The target is a DUF1128 domain-containing protein from Bacillaceae.

Target sequence: MDLSVKSGENVAFMLEQMQKQMQVVNSGVMKPEDYDIEQYDDLKDLHAYVMKKNHFSVRETEGIIQELSDLRKK

Starting nanobody, numbered sequentially along the chain: QVQLQESGGGLVQAGGSLRLSCAASGNSDELIRMGWYRQAPGKEREFVAAIWRGGNARYADSVKGRFTISRDNAKNTVYLQMNSLKPEDTAVYYCASFLPLYWGQGTQVTVSS

The two are predicted to dock like this:
Amino acid sequence: MDLSVKSGENVAFMLEQMQKQMQVVNSGVMKPEDYDIEQYDDLKDLHAYVMKKNHFSVRETEGIIQELSDLRKK
Amino acid sequence: QVQLQESGGGLVQAGGSLRLSCAASGNSDELIRMGWYRQAPGKEREFVAAIWRGGNARYADSVKGRFTISRDNAKNTVYLQMNSLKPEDTAVYYCASFLPLYWGQGTQVTVSS
């Protein structure tokens, strides 16, 4: 995937990768339709942060979920 | 390894305005989200506003329409324009980054009636 290309497919891909990396199931913030081009660059920044980490505490996981929730389009 | 420095706090009459600044230094190019929290005497620290590097912003309900957060990525600086200030806005305002979490030292804002 070339993440420099803004697309709905890349949004879905990034969210799926984050979900797997964080070992999160059934999260309401992993819906690709809640993000569009206006959120893309910020979502990509958060994705890069998450993919650098091998382990997440409960607090870190909750914090990242809150960041995603706050980033969604309203 | 990131340092956050607030400025712009002070004493202002109700209905007035203040502009807070927060300059980030160190490895600040990696800061995704920056924002402001505040803490009034005897209360817990509460969220005020946040802005992502791409310009998306979020506000607490109590400040929507009165406060505006902005960001100058070239200067690694975040601003909080506070208009229509009320005595209940009196607090120490902290600049913060998130993921990773860094805190500034805080700047006092006092709104007199």
């Amino acid at each position: 995937m070339d993440l420099s290309v803004k697309s709905g497919e890349n949004v879905a891909f990034m969210l799926e990768q984050m979900q797997k990396q964080m070992q999160v199931v059934n999260s309401g913030v992993m819906k690709p339709e809640d993000y569009d081009i206006e959120q893309y660059d910020d979502l990509k920044d958060l994705h890069a942060y998450v993919m650098k980490k091998n382990h997440f505490s409960v607090r870190e996981t909750e914090g990242i979920i809150q960041e995603l929730s706050d980033l969604r389009k309203k | 390894q990131v340092q956050l420095q607030e400025s712009g706090g002070g004493l202002v009459q109700a209905g007035g305005s203040l502009r807070l600044s927060c300059a980030a230094s160190g490895n600040s190019d990696e800061l995704i989200r920056m924002g402001w929290y505040r803490q009034a005497p005897g209360k817990e620290r509460e969220f005020v506003a946040a802005i992502w590097r791409g310009g998306n912003a979020r506000y607490a309900d109590s400040v929507k329409g009165r406060f505006t957060i902005s960001r100058d990525n070239a200067k690694n600086t975040v601003y909080l324009q506070m208009n229509s200030l009320k005595p209940e806005d009196t607090a120490v305002y902290y600049c913060a980054s998130f993921l990773p979490l860094y805190w500034g030292q805080g700047t006092q804002v006092t709104v007199s009636s």

Every structure and binding outcome here is a computed prediction, and none has been measured.

Were the binder to take on Ile32 to His and Asn56 to Met, the predicted result would be a loss of binding. Neither this variant nor the starting design settles into a reliable pose, so no contacts explain the drop. The starting design remains the reference, the best so far, on which each step builds.

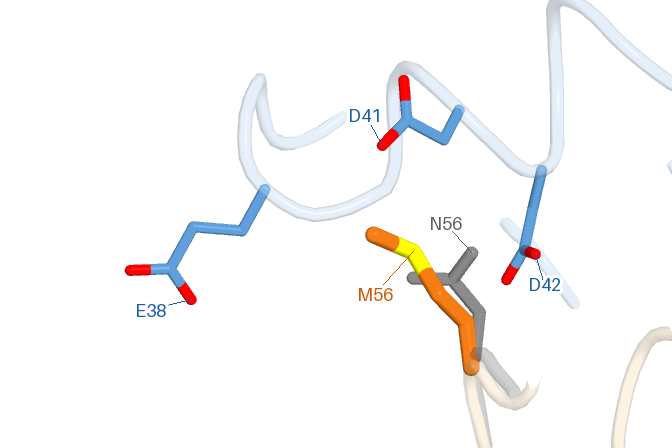
Asn56 to Met near target Glu38, Asp41 and Asp42, with the old binder laid onto the new pose, the old side chain gray, the new one orange and target residues blue. In every panel, a dashed line is a polar contact in that particular model; the text follows the consensus of the predictions, so the two can differ.

Think of Gly54 to Arg with Leu99 to Asp as a predicted downgrade to binding. The swaps put a positive charge in CDR2 and a negative one in CDR3, but the binder's placement stays uncertain and neither can be singled out.

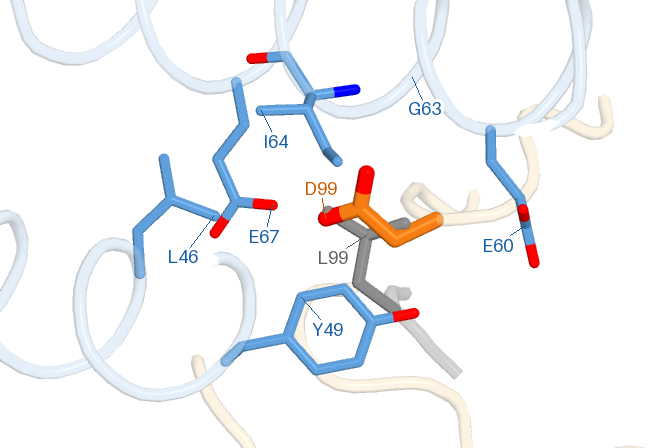
Leu99 to Asp, with target Leu46, Tyr49, Glu60, Gly63, Ile64 and Glu67.

As far as binding the target goes, Arg53 to Leu with Arg58 to Tyr is predicted to be detrimental. CDR2 gives up two positive charges, which may matter against an acidic target, though there is still no trustworthy pose to check this against.

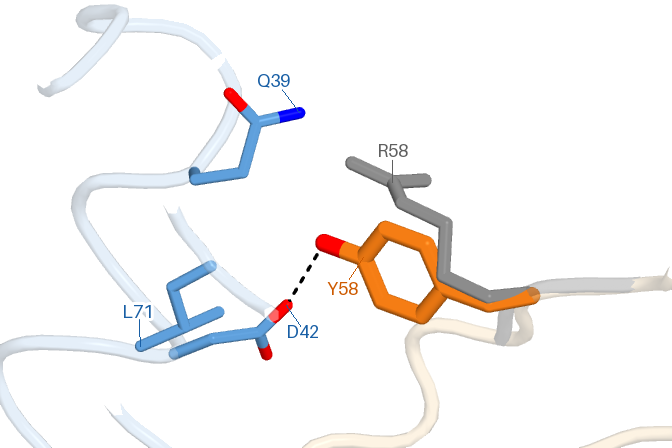
Arg58 to Tyr near target Gln39, Asp42 and Leu71, with the old binder laid onto the new pose.

From what the model says, Gly54 to His likely enhances binding by a large margin. The binder now has a well-defined pose. His54, in CDR2, lies against target Asp41 and Asp42, hydrogen bonds to Asp45 and makes a backbone hydrogen bond with Asp42. Glycine offers no side chain, whereas the histidine ring can both pack and donate a hydrogen bond, which plausibly anchors the loop on this acidic stretch of helix. This variant becomes the reference.

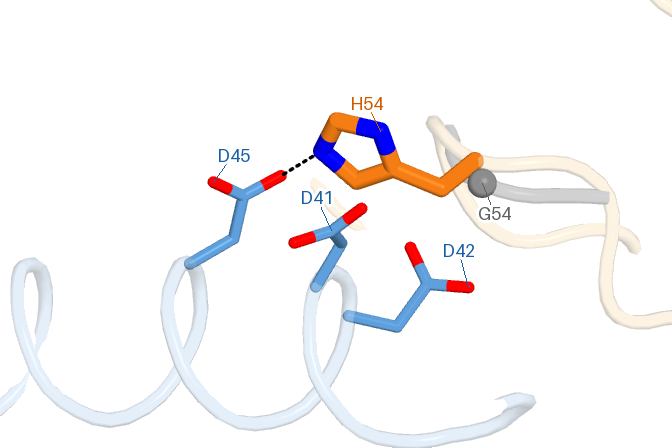
Gly54 to His, with target Asp41, Asp42 and Asp45.

Were the binder to take on Arg33 to Asn, the expected result would be essentially no change in binding. In CDR1, Arg33 packs against target Glu67 and Asp70 and forms salt bridges with both, while Asn33 makes only a hydrogen bond to Glu67. Binder Trp52 shifts its packing from target Asp70 to Leu46 and Glu67, which may compensate. A positive charge seems optional here, and the reference stays as it is.

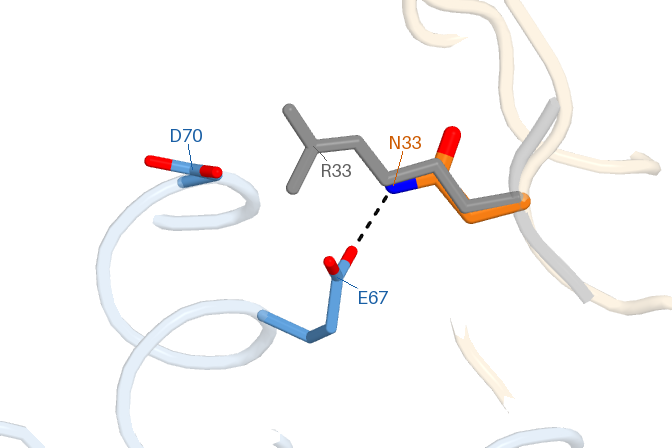
Arg33 to Asn, with target Glu67 and Asp70.

Think of Leu101 to Gly as a neutral swap for predicted binding. This CDR3 leucine only grazes target Arg59, and glycine makes no lasting contact, so there appears to be little to lose. The swap is not kept.

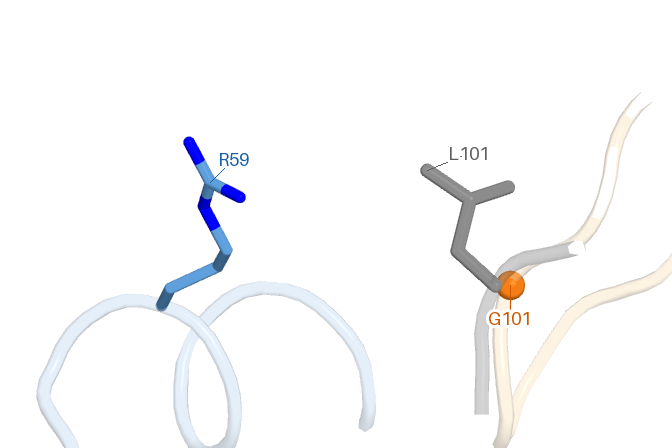
Leu101 to Gly, with target Arg59.

As far as binding the target goes, Trp52 to Thr with Leu99 to Met is modelled as detrimental. Trp52 spans target Asp42, Asp70 and Leu71 and hydrogen bonds to Glu67, but the much smaller threonine reaches only Asp42. Binder residues 53 and 54 also lose their backbone hydrogen bonds to that aspartate. Met99 keeps the leucine's packing against target Tyr49, Ile64 and Glu67 and adds Leu46. The missing ring is therefore the likelier cause, although the swaps are not tested apart.

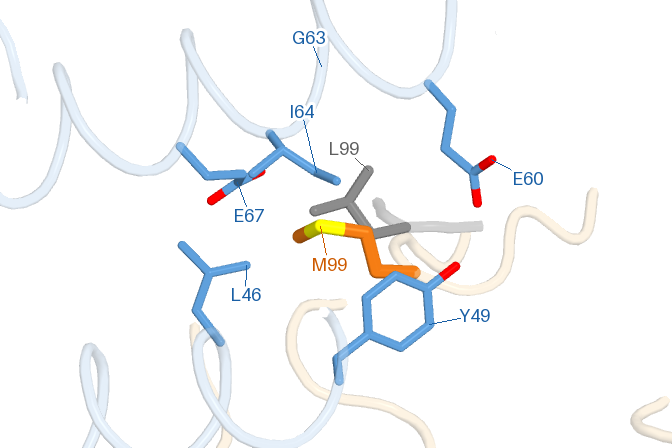
Leu99 to Met, with target Leu46, Tyr49, Glu60, Gly63, Ile64 and Glu67.

From what the model says, His54 to Arg with Arg58 to Ala likely diminishes binding sharply. The pose becomes unreliable again. In the reference, His54 holds target Asp41, Asp42 and Asp45, while Arg58 hydrogen bonds to the backbone of target Asp70, Leu71 and Arg72. Losing either hold could explain the drop.

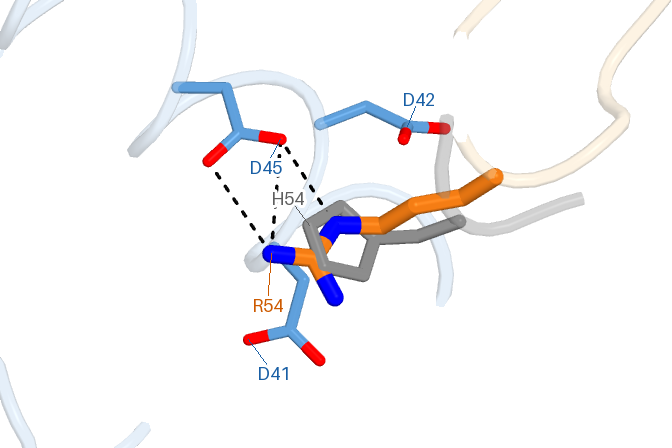
His54 to Arg, with target Asp41, Asp42 and Asp45.

Were the binder to take on Ile32 to Trp and Arg33 to Lys, predicted binding would stay about the same. Ile32 rests on target Leu46 and Tyr49. Tryptophan leaves Tyr49, spreads over Asp42, Asp45, Leu46 and Leu71, and hydrogen bonds to Glu67, while Lys33 preserves the salt bridges to target Glu67 and Asp70. However, binder Trp52 loses its own bond to Glu67, and binder Asn56 loses touch with target Gln39 and Leu71. Gains and losses seem to cancel, and neither swap is kept.

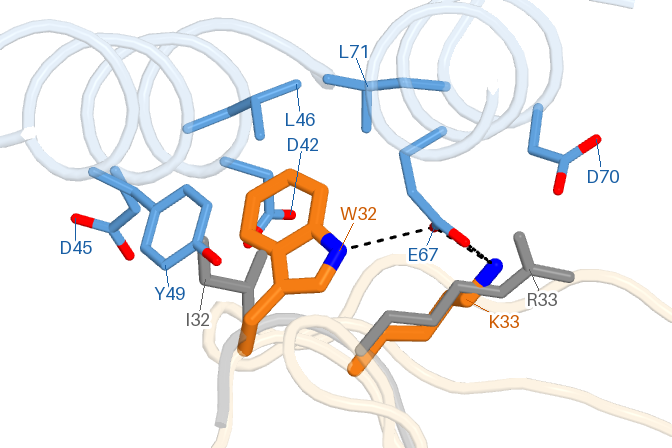
Ile32 to Trp and Arg33 to Lys, with target Asp42, Asp45, Leu46, Tyr49, Glu67, Asp70 and Leu71.

Think of Arg53 to Val as a large predicted downgrade to binding. Valine keeps the backbone hydrogen bond to target Asp42 but replaces the salt bridge to Asp45 with simple packing. Binder Trp52, Asn56 and Arg58 each lose a hydrogen bond as well. The branched side chain may unsettle CDR2, though the contacts do not fully account for so big a drop.

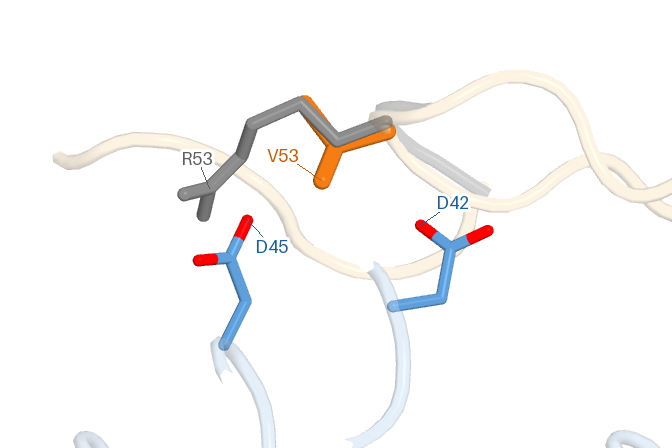
Arg53 to Val, with target Asp42 and Asp45.

As far as binding the target goes, Gly55 to Leu with Leu101 to Ile is predicted to be neutral. Binder residue 55 only brushes target Asp42 in either form, and Ile101 gives up the faint contact with target Arg59. Both positions appear peripheral, and the reference is unchanged.

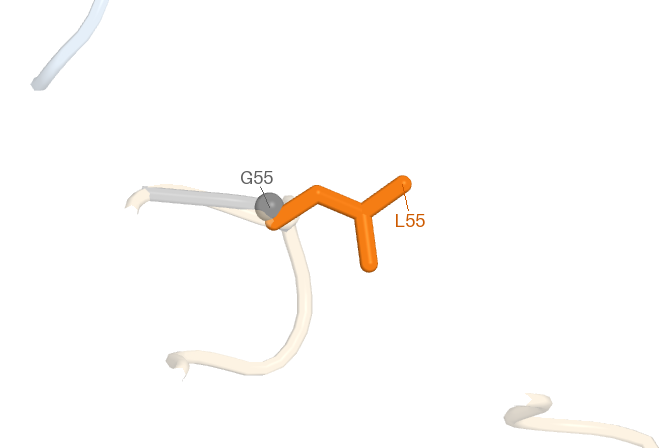
Gly55 to Leu, with no target residue close enough to be drawn.

From what the model says, Ile32 to Leu with Arg33 to Asn likely enhances binding. Leu32 packs against target Asp45 and Leu46, where isoleucine meets Leu46 and Tyr49. Asn33 hydrogen bonds to target Glu67 and Asp70 in place of the salt bridges. Binder Trp52 settles against target Leu46 and Glu67 and moves its hydrogen bond to Asp70, while binder Arg53 loses its salt bridge to Asp45. Since Asn33 alone is neutral, the gain probably comes from the leucine's shape, by itself or together with the smaller neighbor. Both swaps join His54 in the reference.

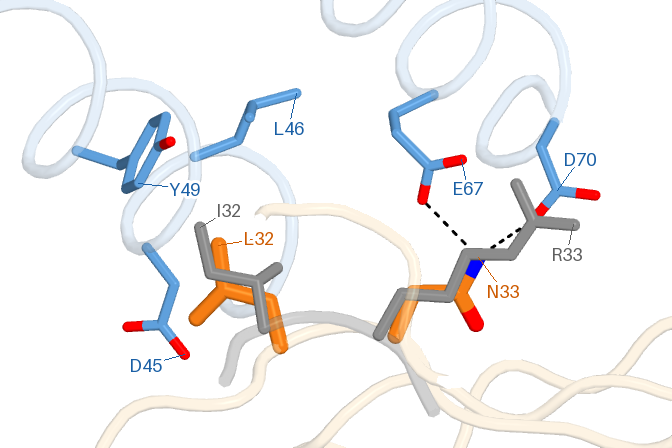
Ile32 to Leu and Arg33 to Asn, with target Asp45, Leu46, Tyr49, Glu67 and Asp70.

Were the binder to take on Asp29 to Ser and Leu32 to Ile, the modelled result would be weaker binding. Binder residue 29 makes no persistent contact either way. Ile32 touches target Asp45 and Tyr49 but misses Leu46, and binder Asn33 and Trp52 lose their hydrogen bonds to target Asp70. Isoleucine branches closer to the backbone than leucine and may fit this spot less well.

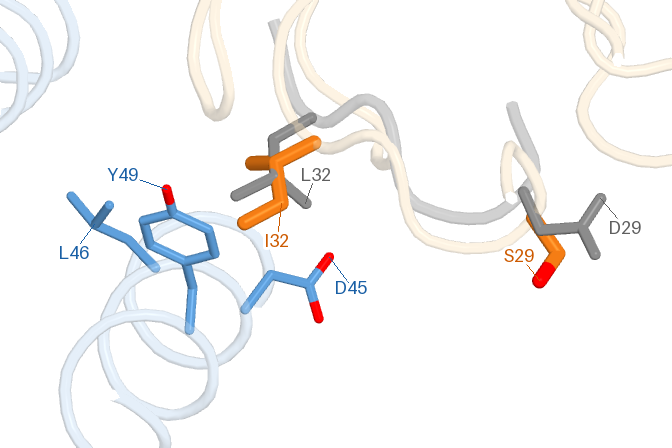
Asp29 to Ser and Leu32 to Ile, with target Asp45, Leu46 and Tyr49.

Think of Arg53 to Pro with Pro100 to Gly as a predicted upgrade to binding. Neither new residue does much directly. Pro53 gives up the backbone hydrogen bond to target Asp42 and only skims Asp42 and Asp45, and Gly100 drops a light touch on target Tyr49. In CDR3, however, Phe98 gains packing against target Leu46 and Tyr49, and Leu99 moves from Tyr49 toward Gly63. Binder Asn33 and Trp52 lose their bonds to target Asp70. A stiffer CDR2 or a more flexible CDR3 may let the nonpolar side chains seat better, but the two effects cannot be separated. Both swaps enter the reference.

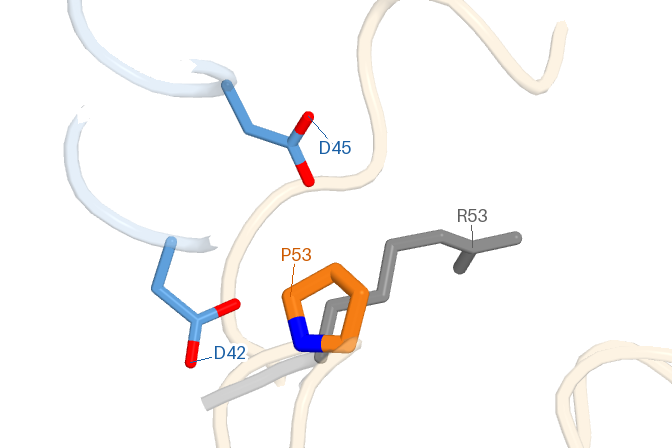
Arg53 to Pro, with target Asp42 and Asp45.

As far as binding the target goes, Leu32 to Tyr with Arg58 to Phe is predicted to be highly detrimental. No dependable pose remains. In the reference, Leu32 fits against target Asp45, Leu46 and Tyr49, and Arg58 forms a salt bridge with target Asp70. Phenylalanine cannot make that bridge and tyrosine may fit differently, but their shares of the loss are unknown.

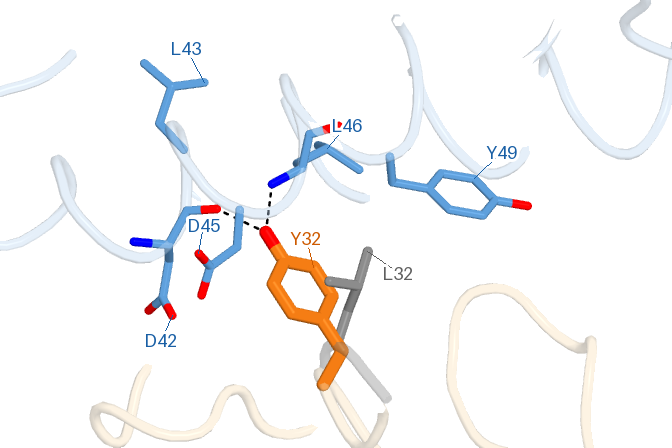
Leu32 to Tyr, with target Asp42, Leu43, Asp45, Leu46 and Tyr49.

From what the model says, Asn56 to Asp likely diminishes binding. The asparagine side chain hydrogen bonds to target Gln39, Asp42 and the backbone of Glu38. Aspartate loses these bonds, keeping the backbone bond to Asp42 and the packing against target Leu71. Although similar in shape, it cannot donate hydrogen bonds and brings a negative charge near Asp42, which a new salt bridge to target Lys74 apparently fails to offset.

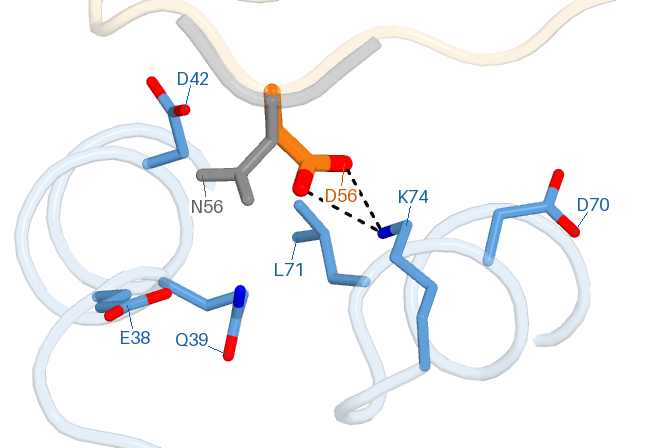
Asn56 to Asp, with target Glu38, Gln39, Asp42, Asp70, Leu71 and Lys74.

Were the binder to take on Asn56 to Thr and Phe98 to Tyr, the predicted result would be a severe loss of binding. Thr56 still engages target Asp42 and Leu71 but no longer bonds to Glu38 or Gln39. Tyr98 keeps only target Glu67, losing the phenylalanine's packing against Leu46 and Tyr49, perhaps because its hydroxyl suits that nonpolar patch poorly. Either swap could contribute.

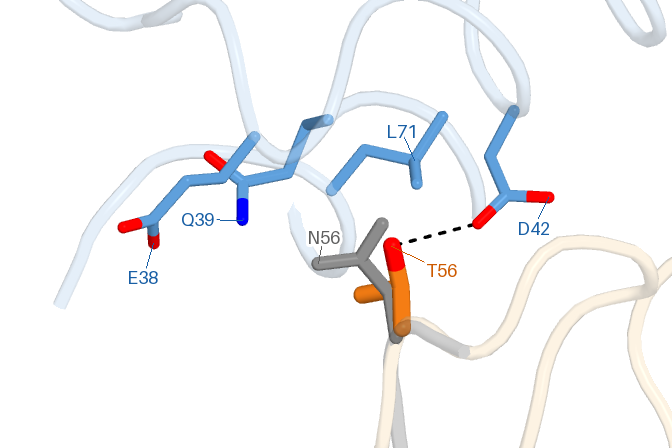
Asn56 to Thr, with target Glu38, Gln39, Asp42 and Leu71.

Think of Leu32 to Val with Arg58 to Lys as a major downgrade to predicted binding. The shorter valine reaches target Tyr49 but not Asp45 or Leu46. Lys58 retains both the packing and the salt bridge with target Asp70. The contacts point to the valine, though a cost from lysine cannot be excluded.

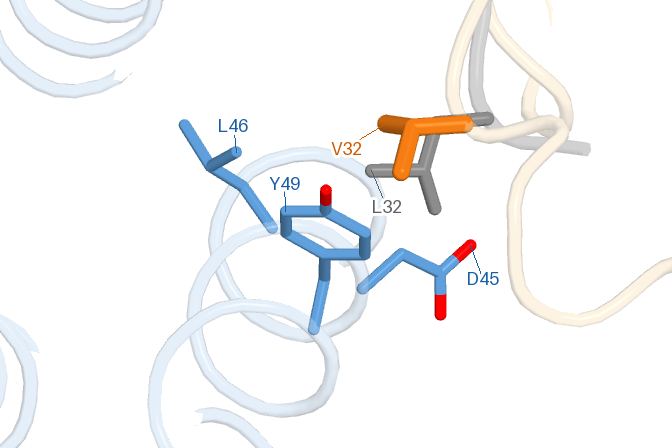
Leu32 to Val, with target Asp45, Leu46 and Tyr49.

As far as binding the target goes, Asp29 to Ser is predicted to be neutral. Neither side chain holds a stable contact from this CDR1 position, and the swap is not kept. This suggests that the earlier loss, when it came paired with Leu32 to Ile, is due to the isoleucine.

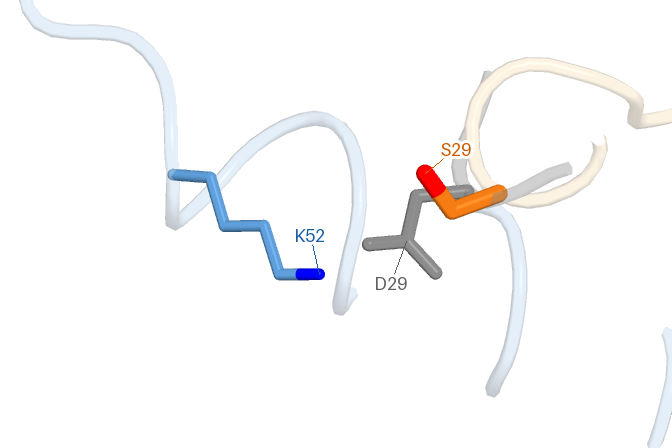
Asp29 to Ser, with target Lys52.

The best design overall carries Ile32 to Leu, Arg33 to Asn, Arg53 to Pro, Gly54 to His and Pro100 to Gly. It has a confidently modelled interface and is predicted to bind far better than the start.

Final sequence: QVQLQESGGGLVQAGGSLRLSCAASGNSDELLNMGWYRQAPGKEREFVAAIWPHGNARYADSVKGRFTISRDNAKNTVYLQMNSLKPEDTAVYYCASFLGLYWGQGTQVTVSS

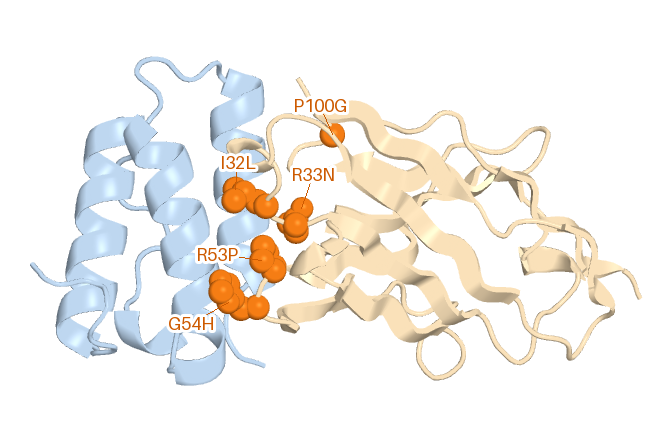
The whole final complex, with the target pale blue, the binder pale orange and the side chains that differ from the start as orange spheres.

The predictions favor a binder that offers hydrogen bond donors to the target's acidic helical surface and close packing to its nonpolar residues. On the polar side, that means histidine at binder position 54 against target Asp41, Asp42 and Asp45, and asparagine at 56 for target Glu38, Gln39 and Asp42. Arginine at 58 pairs with target Asp70, and every variant that replaces it fares worse, although always alongside another swap. At 33, a neutral asparagine is enough for target Glu67.

For packing, the predictions favor leucine at binder position 32, tryptophan at 52 and phenylalanine at 98, all meeting target Leu46, with leucine at 99 against target Gly63 and Ile64. Pro53 and Gly100 help as a pair, probably through loop shape, while binder positions 29, 55 and 101 tolerate the swaps tried.

The clearest things to avoid are valine at binder position 53 and aspartate at 56. Paired swaps also argue against isoleucine, valine or tyrosine at 32, a small side chain at 52, arginine at 54, threonine at 56 and tyrosine at 98. Despite the target's acidity, the predictions do not simply reward positive charge, since the best design has two fewer arginines than the start.